Scientist: The landmark of this site is a serine at the start of a helix, between an aspartate and a phenylalanine. It belongs to our target, a carrier domain-containing protein from Kibdelosporangium phytohabitans.

The target sequence is: MTETLDKRVVTETVAATARMICAEQPDVPEPNSVADLDSFSMVQIILELENIYHVRLLESLEEFDGAEFSELADIIVESAARNQNMG

The starting binder, a nanobody, is: QVQLQESGGGLVQPGGSLRLSCAASGFTATVFARGWFRQAPGKEREFVAASQILTGATNYADSVKGRFTISTDNAKNTVYLQMNSLNSGDTAVYYCAASKILFGVPDGLEEYKYWGQGTQVTVSS

This is the structural model for those sequences.
């Protein structure tokens, strides 16, 4: 079953995923935004989000310049919508 | 929004060695490769070496293979270039560069978005 994603819910999931990933790393502070992340954490977070939402996000990082979790959520919502509309 | 600061340049005799350092600061969440380019007087800026942050994979220009070694300290957001067996052809301004390209180890100027100010390396007796 595929449903339209709610950006607010996706943003909360992004933030929760980021907190979870960073909490597992020694000496990594809790992130409040994408700008707080290092590139190792960023990729781990993106891979987890790909699993949650069944979308491909890694290639989007090349062009991603956003600092906020909500901007990452935009990519997820857009990618999921694109997958539903393929054809 | 990424700042790159090179150090370690200077004057060295032929056959000598230098180690360049480049520290990155600012927003690095989507920086996935770091490396070095150089520009000699009257020439185009050219690729020297780069390392992929996530995999540790490296890429070297043919002219420096076996003489130069790139290494990283990811905890300090720092990349190093150990330059051995230097000759006059290595005289150039060396630039640190950072790329958002996630896959592979890019060697093209257009693939690197962030650049340091450069550090002069002069090989002369």
């Amino acid at each position: 079953m595929t449903e339209t994603l709610d950006k607010r819910v996706v943003t909360e999931t992004v933030a929760a995923t980021a907190r979870m990933i960073c909490a597992e790393q020694p000496d990594v502070p809790e992130p409040n935004s994408v700008a707080d992340l290092d590139s190792f954490s960023m990729v781990q977070i993106i891979l987890e989000l790909e699993n949650i939402y069944h979308v491909r996000l890694l290639e989007s990082l090349e062009e991603f310049d956003g600092a906020e979790f909500s901007e990452l959520a935009d990519i997820i919502v857009e990618s999921a919508a694109r997958n539903q509309n393929m054809g | 929004q990424v700042q790159l600061q090179e150090s370690g340049g200077g004057l060295v005799q032929p056959g000598g060695s230098l180690r360049l350092s480049c520290a990155a600061s600012g927003f690095t969440a989507t920086v996935f490769a770091r490396g070095w380019f150089r520009q000699a007087p009257g020439k185009e800026r050219e690729f020297v070496a780069a390392s992929q942050i996530l995999t540790g994979a490296t890429n070297y220009a043919d002219s420096v293979k076996g003489r130069f070694t790139i290494s990283t300290d990811n905890a300090k957001n720092t990349v190093y270039l150990q330059m051995n067996s230097l000759n006059s052809g290595d005289t150039a301004v060396y630039y640190c560069a950072a790329s958002k390209i996630l896959f592979g180890v890019p060697d093209g100027l257009e693939e690197y978005k962030y650049w340091g100010q450069g550090t002069q390396v002069t090989v002369s007796s």

Colleague: All the structures and binding outcomes here are computed, not measured. In the starting model, the binder's CDR1 and CDR2 loops surround that serine, Ser39, and the target's nearby hydrophobic residues. CDR3 reaches the target's acidic Glu62 and Asp65.

Scientist: In CDR3, Lys113 forms a salt bridge with target Asp65. Would predicted binding be better or worse after Lys113Arg?

Colleague: Neither, it should be similar. Arginine keeps the bridge and adds a hydrogen bond to the backbone of target Glu62, while some contacts shift elsewhere. The shared positive charge is probably what counts. The starting sequence remains our working design.

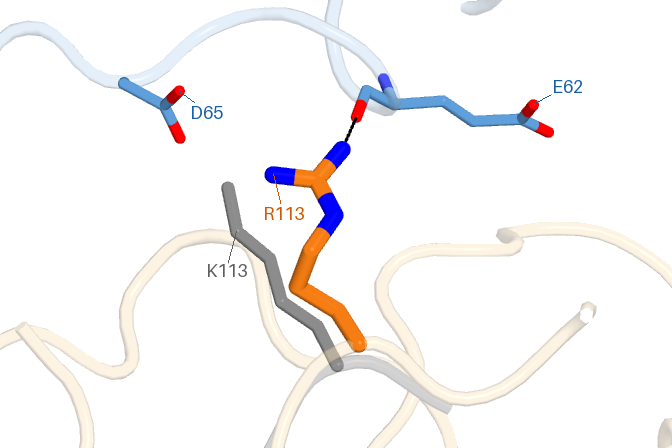
Lys113Arg is shown with the old side chain in gray, the new one in orange, and target Glu62 and Asp65 in blue. Each close-up shows one of several predicted models, with close polar atoms joined by dashes; a bond that most other predictions lack is treated as absent in the text.

Scientist: Phe32, in CDR1, rests against target Ser39, Val43 and Leu61. Up, down or flat: where does Phe32Ile send predicted binding?

Colleague: Down, steeply. The mutant has no reliable placement on the target. A smaller, branched side chain may be unable to cover the patch as the flat ring does.

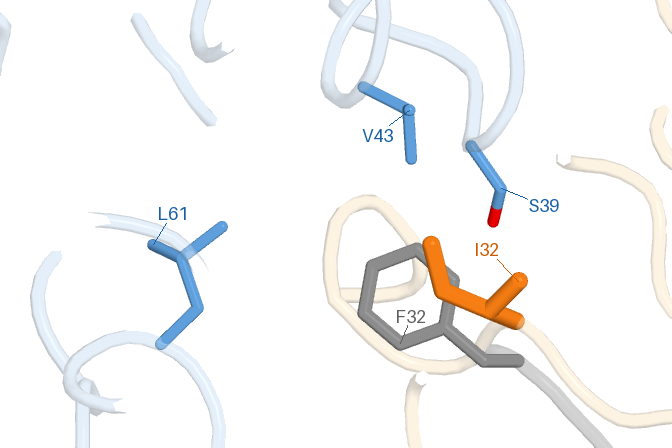
Phe32Ile is shown with target Ser39, Val43 and Leu61.

Scientist: The backbone of CDR1's Val31 hydrogen-bonds to target Ser39, and CDR3's Ile101 grazes target Glu62. True or false: Val31Ile with Ile101Lys is expected to favor binding.

Colleague: True, and both swaps enter the working design. Ile31 keeps the backbone bond and Lys101 still only grazes Glu62, so the contacts don't explain the gain. A positive charge may suit this acidic surface, but neither swap can be credited alone.

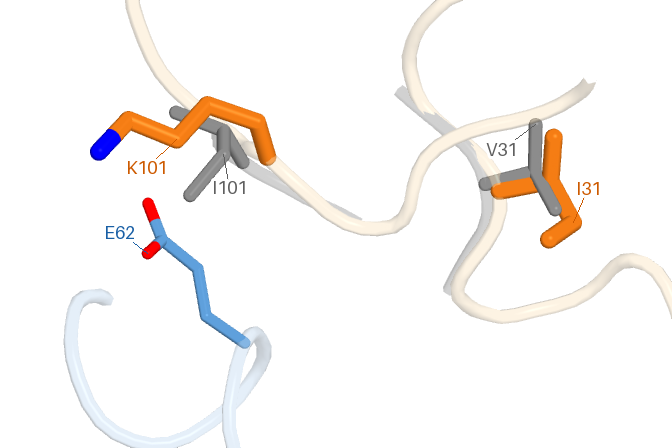
Val31Ile and Ile101Lys are shown with target Glu62.

Scientist: Lys113Thr replaces the binder's lysine that pairs with target Asp65. Is modelled binding better or worse?

Colleague: Worse, apparently. Threonine makes no lasting contact, and binder Lys100 also loses its salt bridge to Asp65. A short, neutral side chain likely lacks both the reach and the charge for this position.

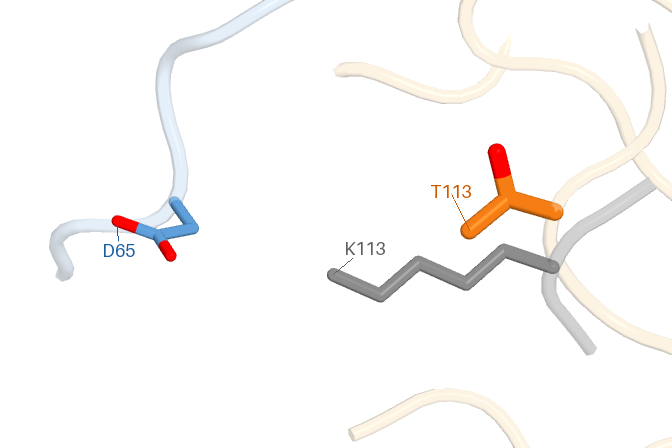
Lys113Thr is shown with target Asp65.

Scientist: Phe32Trp enlarges the binder's ring that lies on target Ser39, Val43 and Leu61. Is predicted binding up, down or flat?

Colleague: Far down, and no dependable pose emerges. Being aromatic is evidently not enough, and tryptophan may be too large for the space.

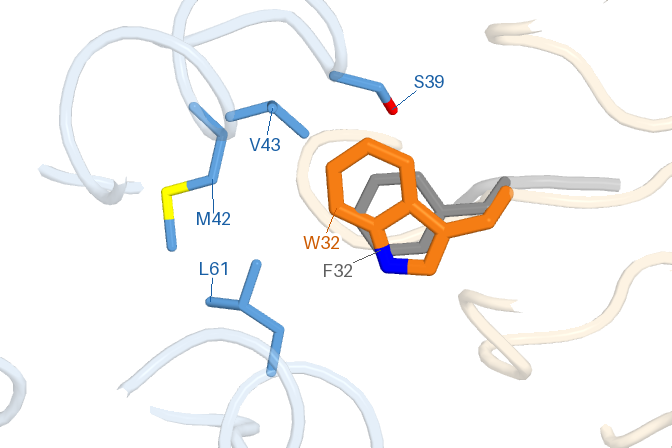
Phe32Trp is shown with target Ser39, Met42, Val43 and Leu61.

Scientist: CDR1's Thr28 brushes target Leu37 and Ser39, while CDR2's Leu54 sits against target Phe40. True or false: Thr28Phe with Leu54His is predicted to improve on the working design.

Colleague: False; it is predicted to weaken binding. The binder adopts a different pose, with His54 against target Leu5 and Val9 and hydrogen-bonded to the backbone of Asp6. Phe28 finds no steady partner. The new arrangement seems a poorer fit, though either swap could cause it.

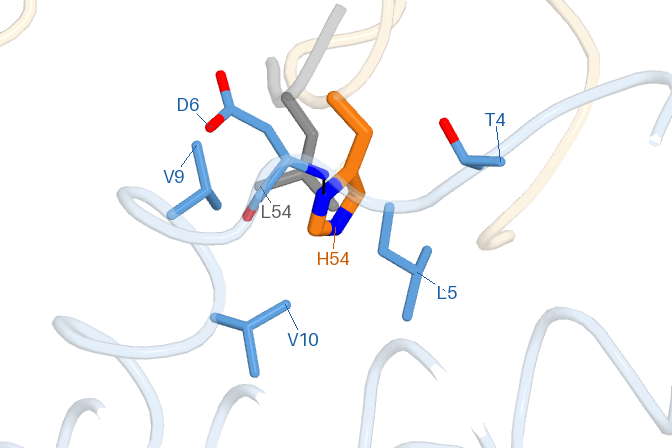
Leu54His is shown near target Leu5, Asp6 and Val9, with the old binder laid onto the new pose.

Scientist: CDR3's Leu102 leans on target Leu58 and Glu62, and its backbone hydrogen-bonds to Glu62. Should we expect better or worse binding from Leu102Thr?

Colleague: Much worse, by prediction. Threonine keeps the Glu62 contacts and adds a hydrogen bond there, but lets go of Leu58. Binder Leu54 also moves from target Phe40 to Leu58. An extra polar bond apparently cannot replace leucine's hydrophobic packing.

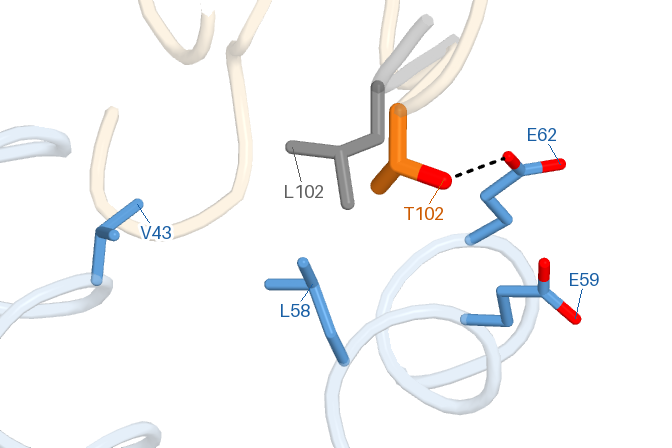
Leu102Thr is shown with target Val43, Leu58, Glu59 and Glu62.

Scientist: CDR1's Ala29 nestles against target Leu37 and Met42, and binder Leu54 meets target Phe40. Does Ala29Lys with Leu54Trp leave computed binding up, down or flat?

Colleague: Down by a lot, with no convincing pose. Lysine may force a long, charged chain into a tight hydrophobic spot, but the bulky tryptophan could also be responsible.

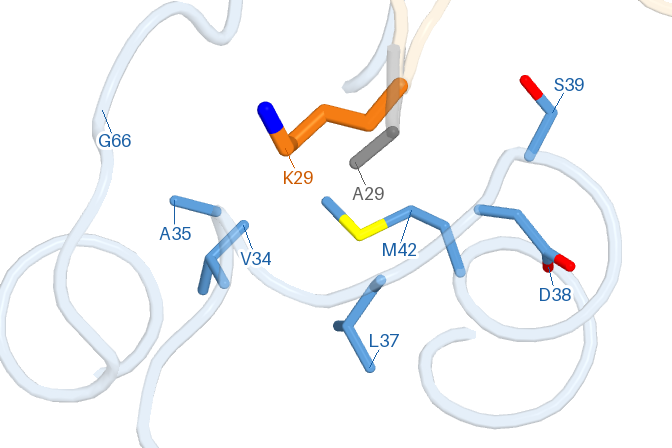
Ala29Lys is shown among target residues including Leu37, Asp38, Ser39 and Met42.

Scientist: Take Leu54Arg with Phe103Ile. The binder's leucine contacts target Phe40, and its CDR3 phenylalanine now only skims target Leu58 and Glu62. True or false: the prediction favors this mutant.

Colleague: False; it comes out worse. Arg54 lies against target Val43 instead of Phe40, and Ile103 skims target Glu59 and Glu62. Giving up leucine's contact with Phe40 is a plausible cost, though the swaps can't be separated.

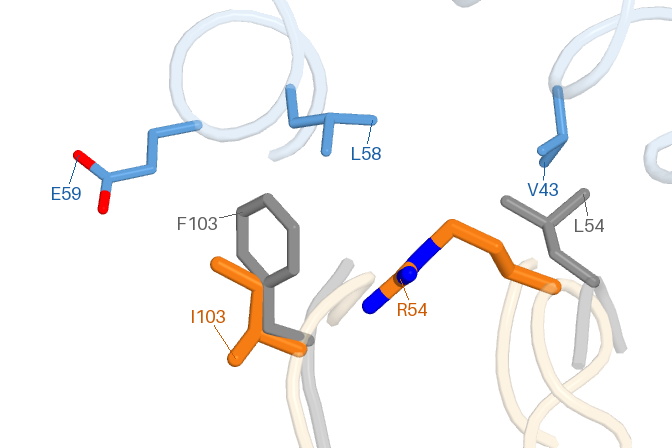
Leu54Arg and Phe103Ile are shown with target Val43, Leu58 and Glu59, with the old binder laid onto the new pose.

Scientist: Ala29Leu with Leu54Phe keeps both binder positions hydrophobic, the first facing target Leu37 and Met42, the second target Phe40. Is predicted binding better or worse?

Colleague: Far worse, and the binder can't be placed with confidence. Neither swap adds charge, so excess bulk at one or both positions is a reasonable guess.

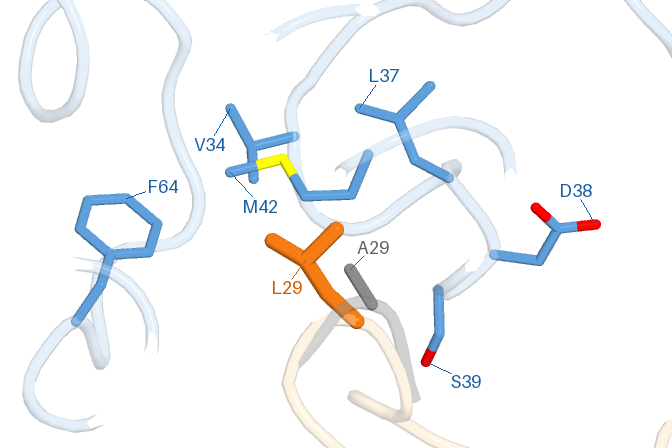
Ala29Leu is shown among target residues including Leu37, Met42 and Phe64.

Scientist: CDR1's Phe27 covers target Val34 and Ala35, and CDR2's Ile53 lightly touches target Ser39. Up, down or flat for modelled binding after Phe27Gly with Ile53Ser?

Colleague: Up, so the working design takes both. Gly27 just reaches Ala35, and Ser53 keeps the light touch on Ser39. The ring's packing appears dispensable. Smaller residues might let the loops settle more comfortably, but no new contact accounts for the gain.

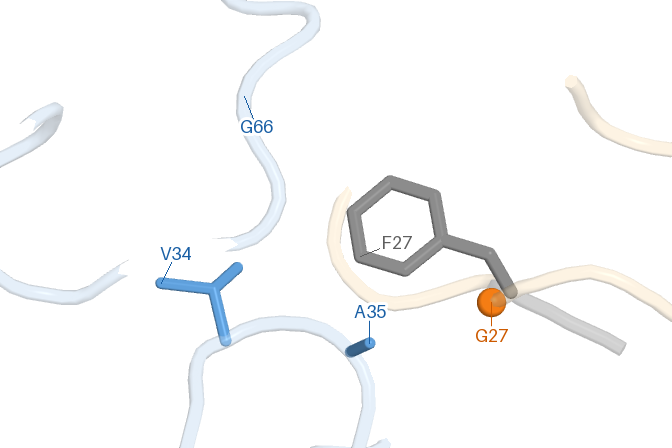
Phe27Gly is shown with target Val34, Ala35 and Gly66.

Scientist: CDR3's Lys100 lies along target Glu62, hydrogen-bonds to the backbone of Phe64 and forms a salt bridge with Asp65. True or false: Lys100Gln is predicted to favor binding.

Colleague: True, and it is carried forward. Glutamine gives up the bridge but stays against Glu62 and hydrogen-bonds to the backbones of target Leu61 and Phe64. Binder Thr30 and Leu102 gain packing against Phe64 and Glu62, respectively. An amide can both donate and accept hydrogen bonds, which may suit this stretch of backbone.

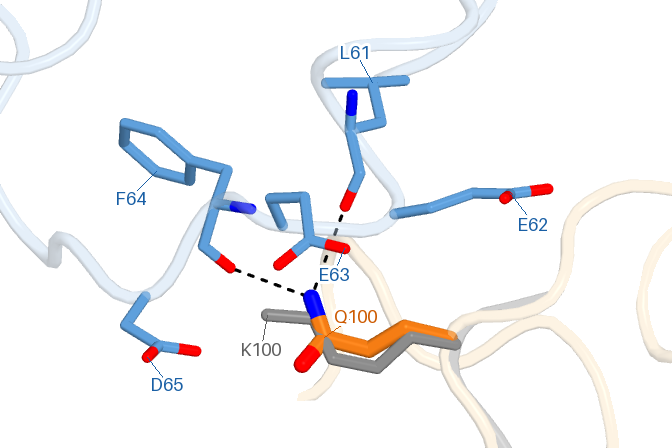
Lys100Gln is shown with target Leu61 through Asp65.

Scientist: Binder Ile31 now has only a glancing contact with target Ser39, as binder Phe103 does with target Glu62. Is binding expected to be better or worse after Ile31Gln with Phe103Trp?

Colleague: Much worse, with no trustworthy pose. Such faint contacts don't explain it. A change in loop shape or crowding by tryptophan is possible.

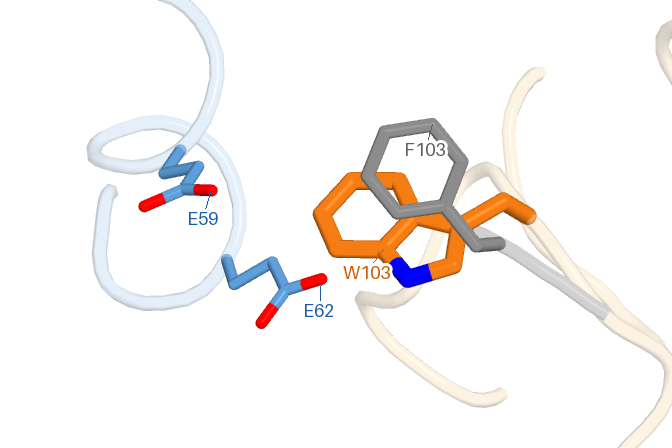
Phe103Trp is shown with target Glu59 and Glu62, with the mutant laid onto the earlier design's pose.

Scientist: Binder Phe32 presses on target Ser39, Val43 and Leu61, and binder Leu54 now on target Phe40 and Val43. With Phe32Leu and Leu54Gln, is predicted binding up, down or flat?

Colleague: Sharply down, and the pose is unresolved. Losing the ring while making its neighbor at the interface polar probably undermines the packing around Val43, though each swap's share is unknown.

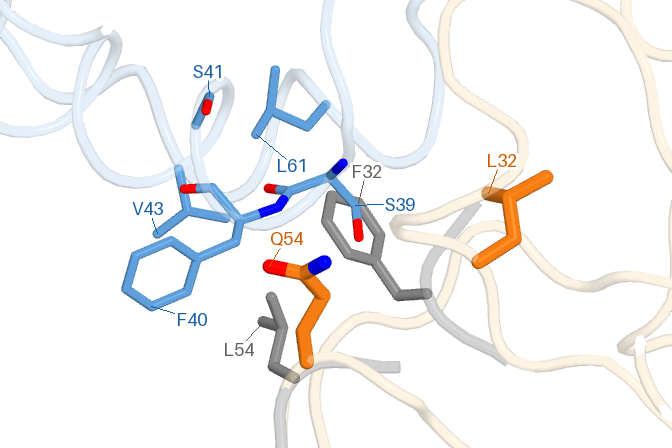
Phe32Leu and Leu54Gln are shown near target Ser39, Phe40, Val43 and Leu61, with the mutant laid onto the earlier design's pose.

Scientist: In CDR3, Lys101 now forms a salt bridge with target Glu62, and Tyr114 brushes target Asp65. True or false: Lys101Leu with Tyr114Val would help computed binding.

Colleague: False; it would hurt. Leu101 hardly meets Glu62, Val114 has no stable contact, and binder Lys113 loses its bridge to Asp65. The lost charge pairing is a likely cause, to which either swap may contribute.

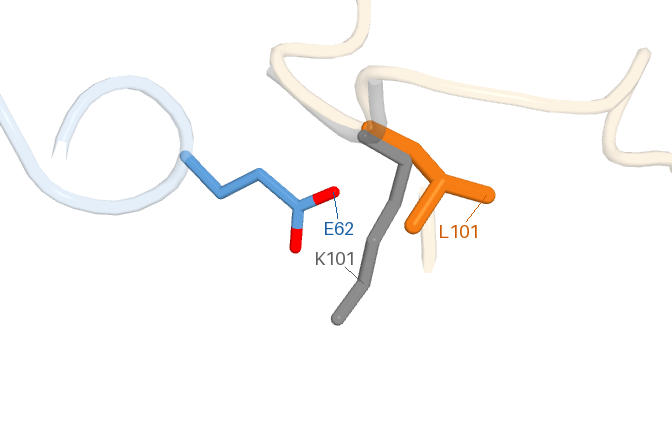
Lys101Leu is shown with target Glu62.

Scientist: Binder Ile31 grazes target Ser39, and binder Lys113 pairs with target Asp65. Is the prediction better or worse for Ile31Glu with Lys113Glu?

Colleague: Far worse, with no clear binding position. Both swaps bring negative charge toward an acidic target, so repulsion is plausible, especially where glutamate would face Asp65.

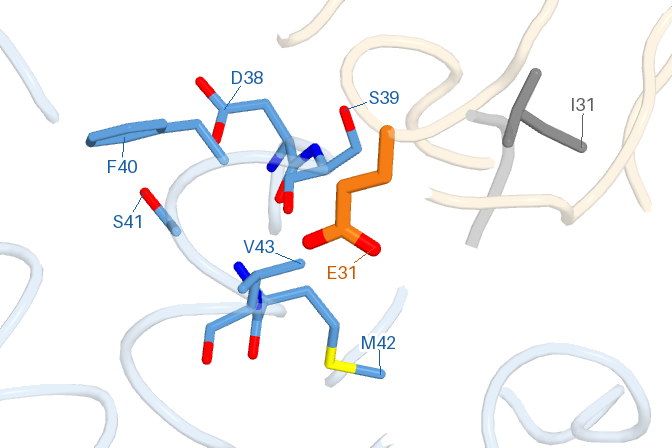
Ile31Glu is shown with target Asp38 through Val43, with the mutant laid onto the earlier design's pose.

Scientist: Lys113Ile makes that same binder partner of target Asp65 hydrophobic. Up, down or flat for expected binding?

Colleague: Down. Isoleucine holds no steady contact, although binder Thr30 and Gln100 gain hydrogen bonds to the target's backbone. As with threonine at this position, the missing salt bridge seems to be the cost.

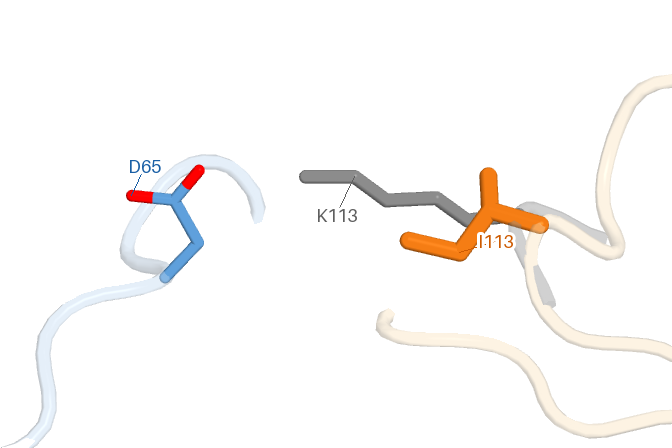
Lys113Ile is shown with target Asp65.

Scientist: Phe32Thr puts a small polar residue where the binder's ring meets target Ser39, Val43 and Leu61. True or false: this is predicted to favor binding.

Colleague: False; predicted binding falls a long way, and no reliable pose remains. Threonine probably leaves the hydrophobic patch poorly covered, consistent with a need for phenylalanine's particular size and shape.

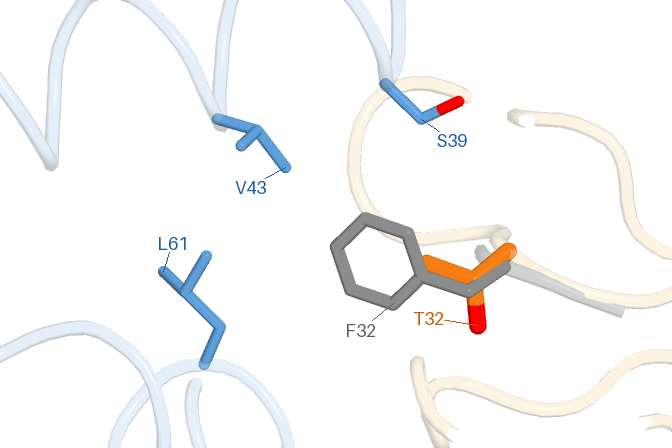
Phe32Thr is shown with target Ser39, Val43 and Leu61, with the mutant laid onto the earlier design's pose.

Scientist: Which design comes out best overall?

Colleague: The one carrying Phe27Gly, Val31Ile, Ile53Ser, Lys100Gln and Ile101Lys. It is predicted to bind far better than the start, and its interface is modelled with confidence.

Its sequence is: QVQLQESGGGLVQPGGSLRLSCAASGGTATIFARGWFRQAPGKEREFVAASQSLTGATNYADSVKGRFTISTDNAKNTVYLQMNSLNSGDTAVYYCAASQKLFGVPDGLEEYKYWGQGTQVTVSS

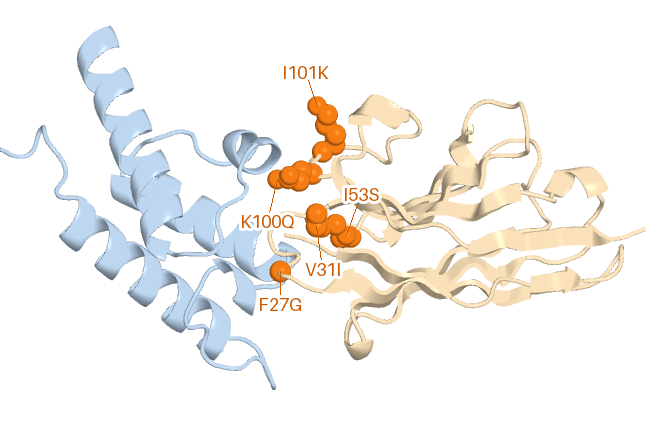
The whole final complex is shown with the target in pale blue, the binder in pale orange, and the side chains that differ from the start as orange spheres.

Scientist: So what does this target want from a binder?

Colleague: On the hydrophobic part of the site, the predictions favor a close fit. Binder Phe32 is the clearest case, lying on target Ser39, Val43 and Leu61, where smaller and larger replacements alike fare badly. They also favor leucine at binder position 102, against target Leu58. Keeping the binder's small Ala29 against target Leu37 and Met42, and its Leu54 against target Phe40 and Val43, looks sensible, though that evidence comes from paired swaps. The same caution applies to the binder's Ile31 and its small residues at 27 and 53.

Along the acidic stretch, they favor a positive side chain at binder position 113 for target Asp65, and probably lysine at 101 for target Glu62. At binder position 100, however, they prefer a neutral glutamine that bonds to the target's backbone. They argue against replacing the binder's Phe32, making 102 small and polar, enlarging 29 and 54 together, or removing the positive charge at 113.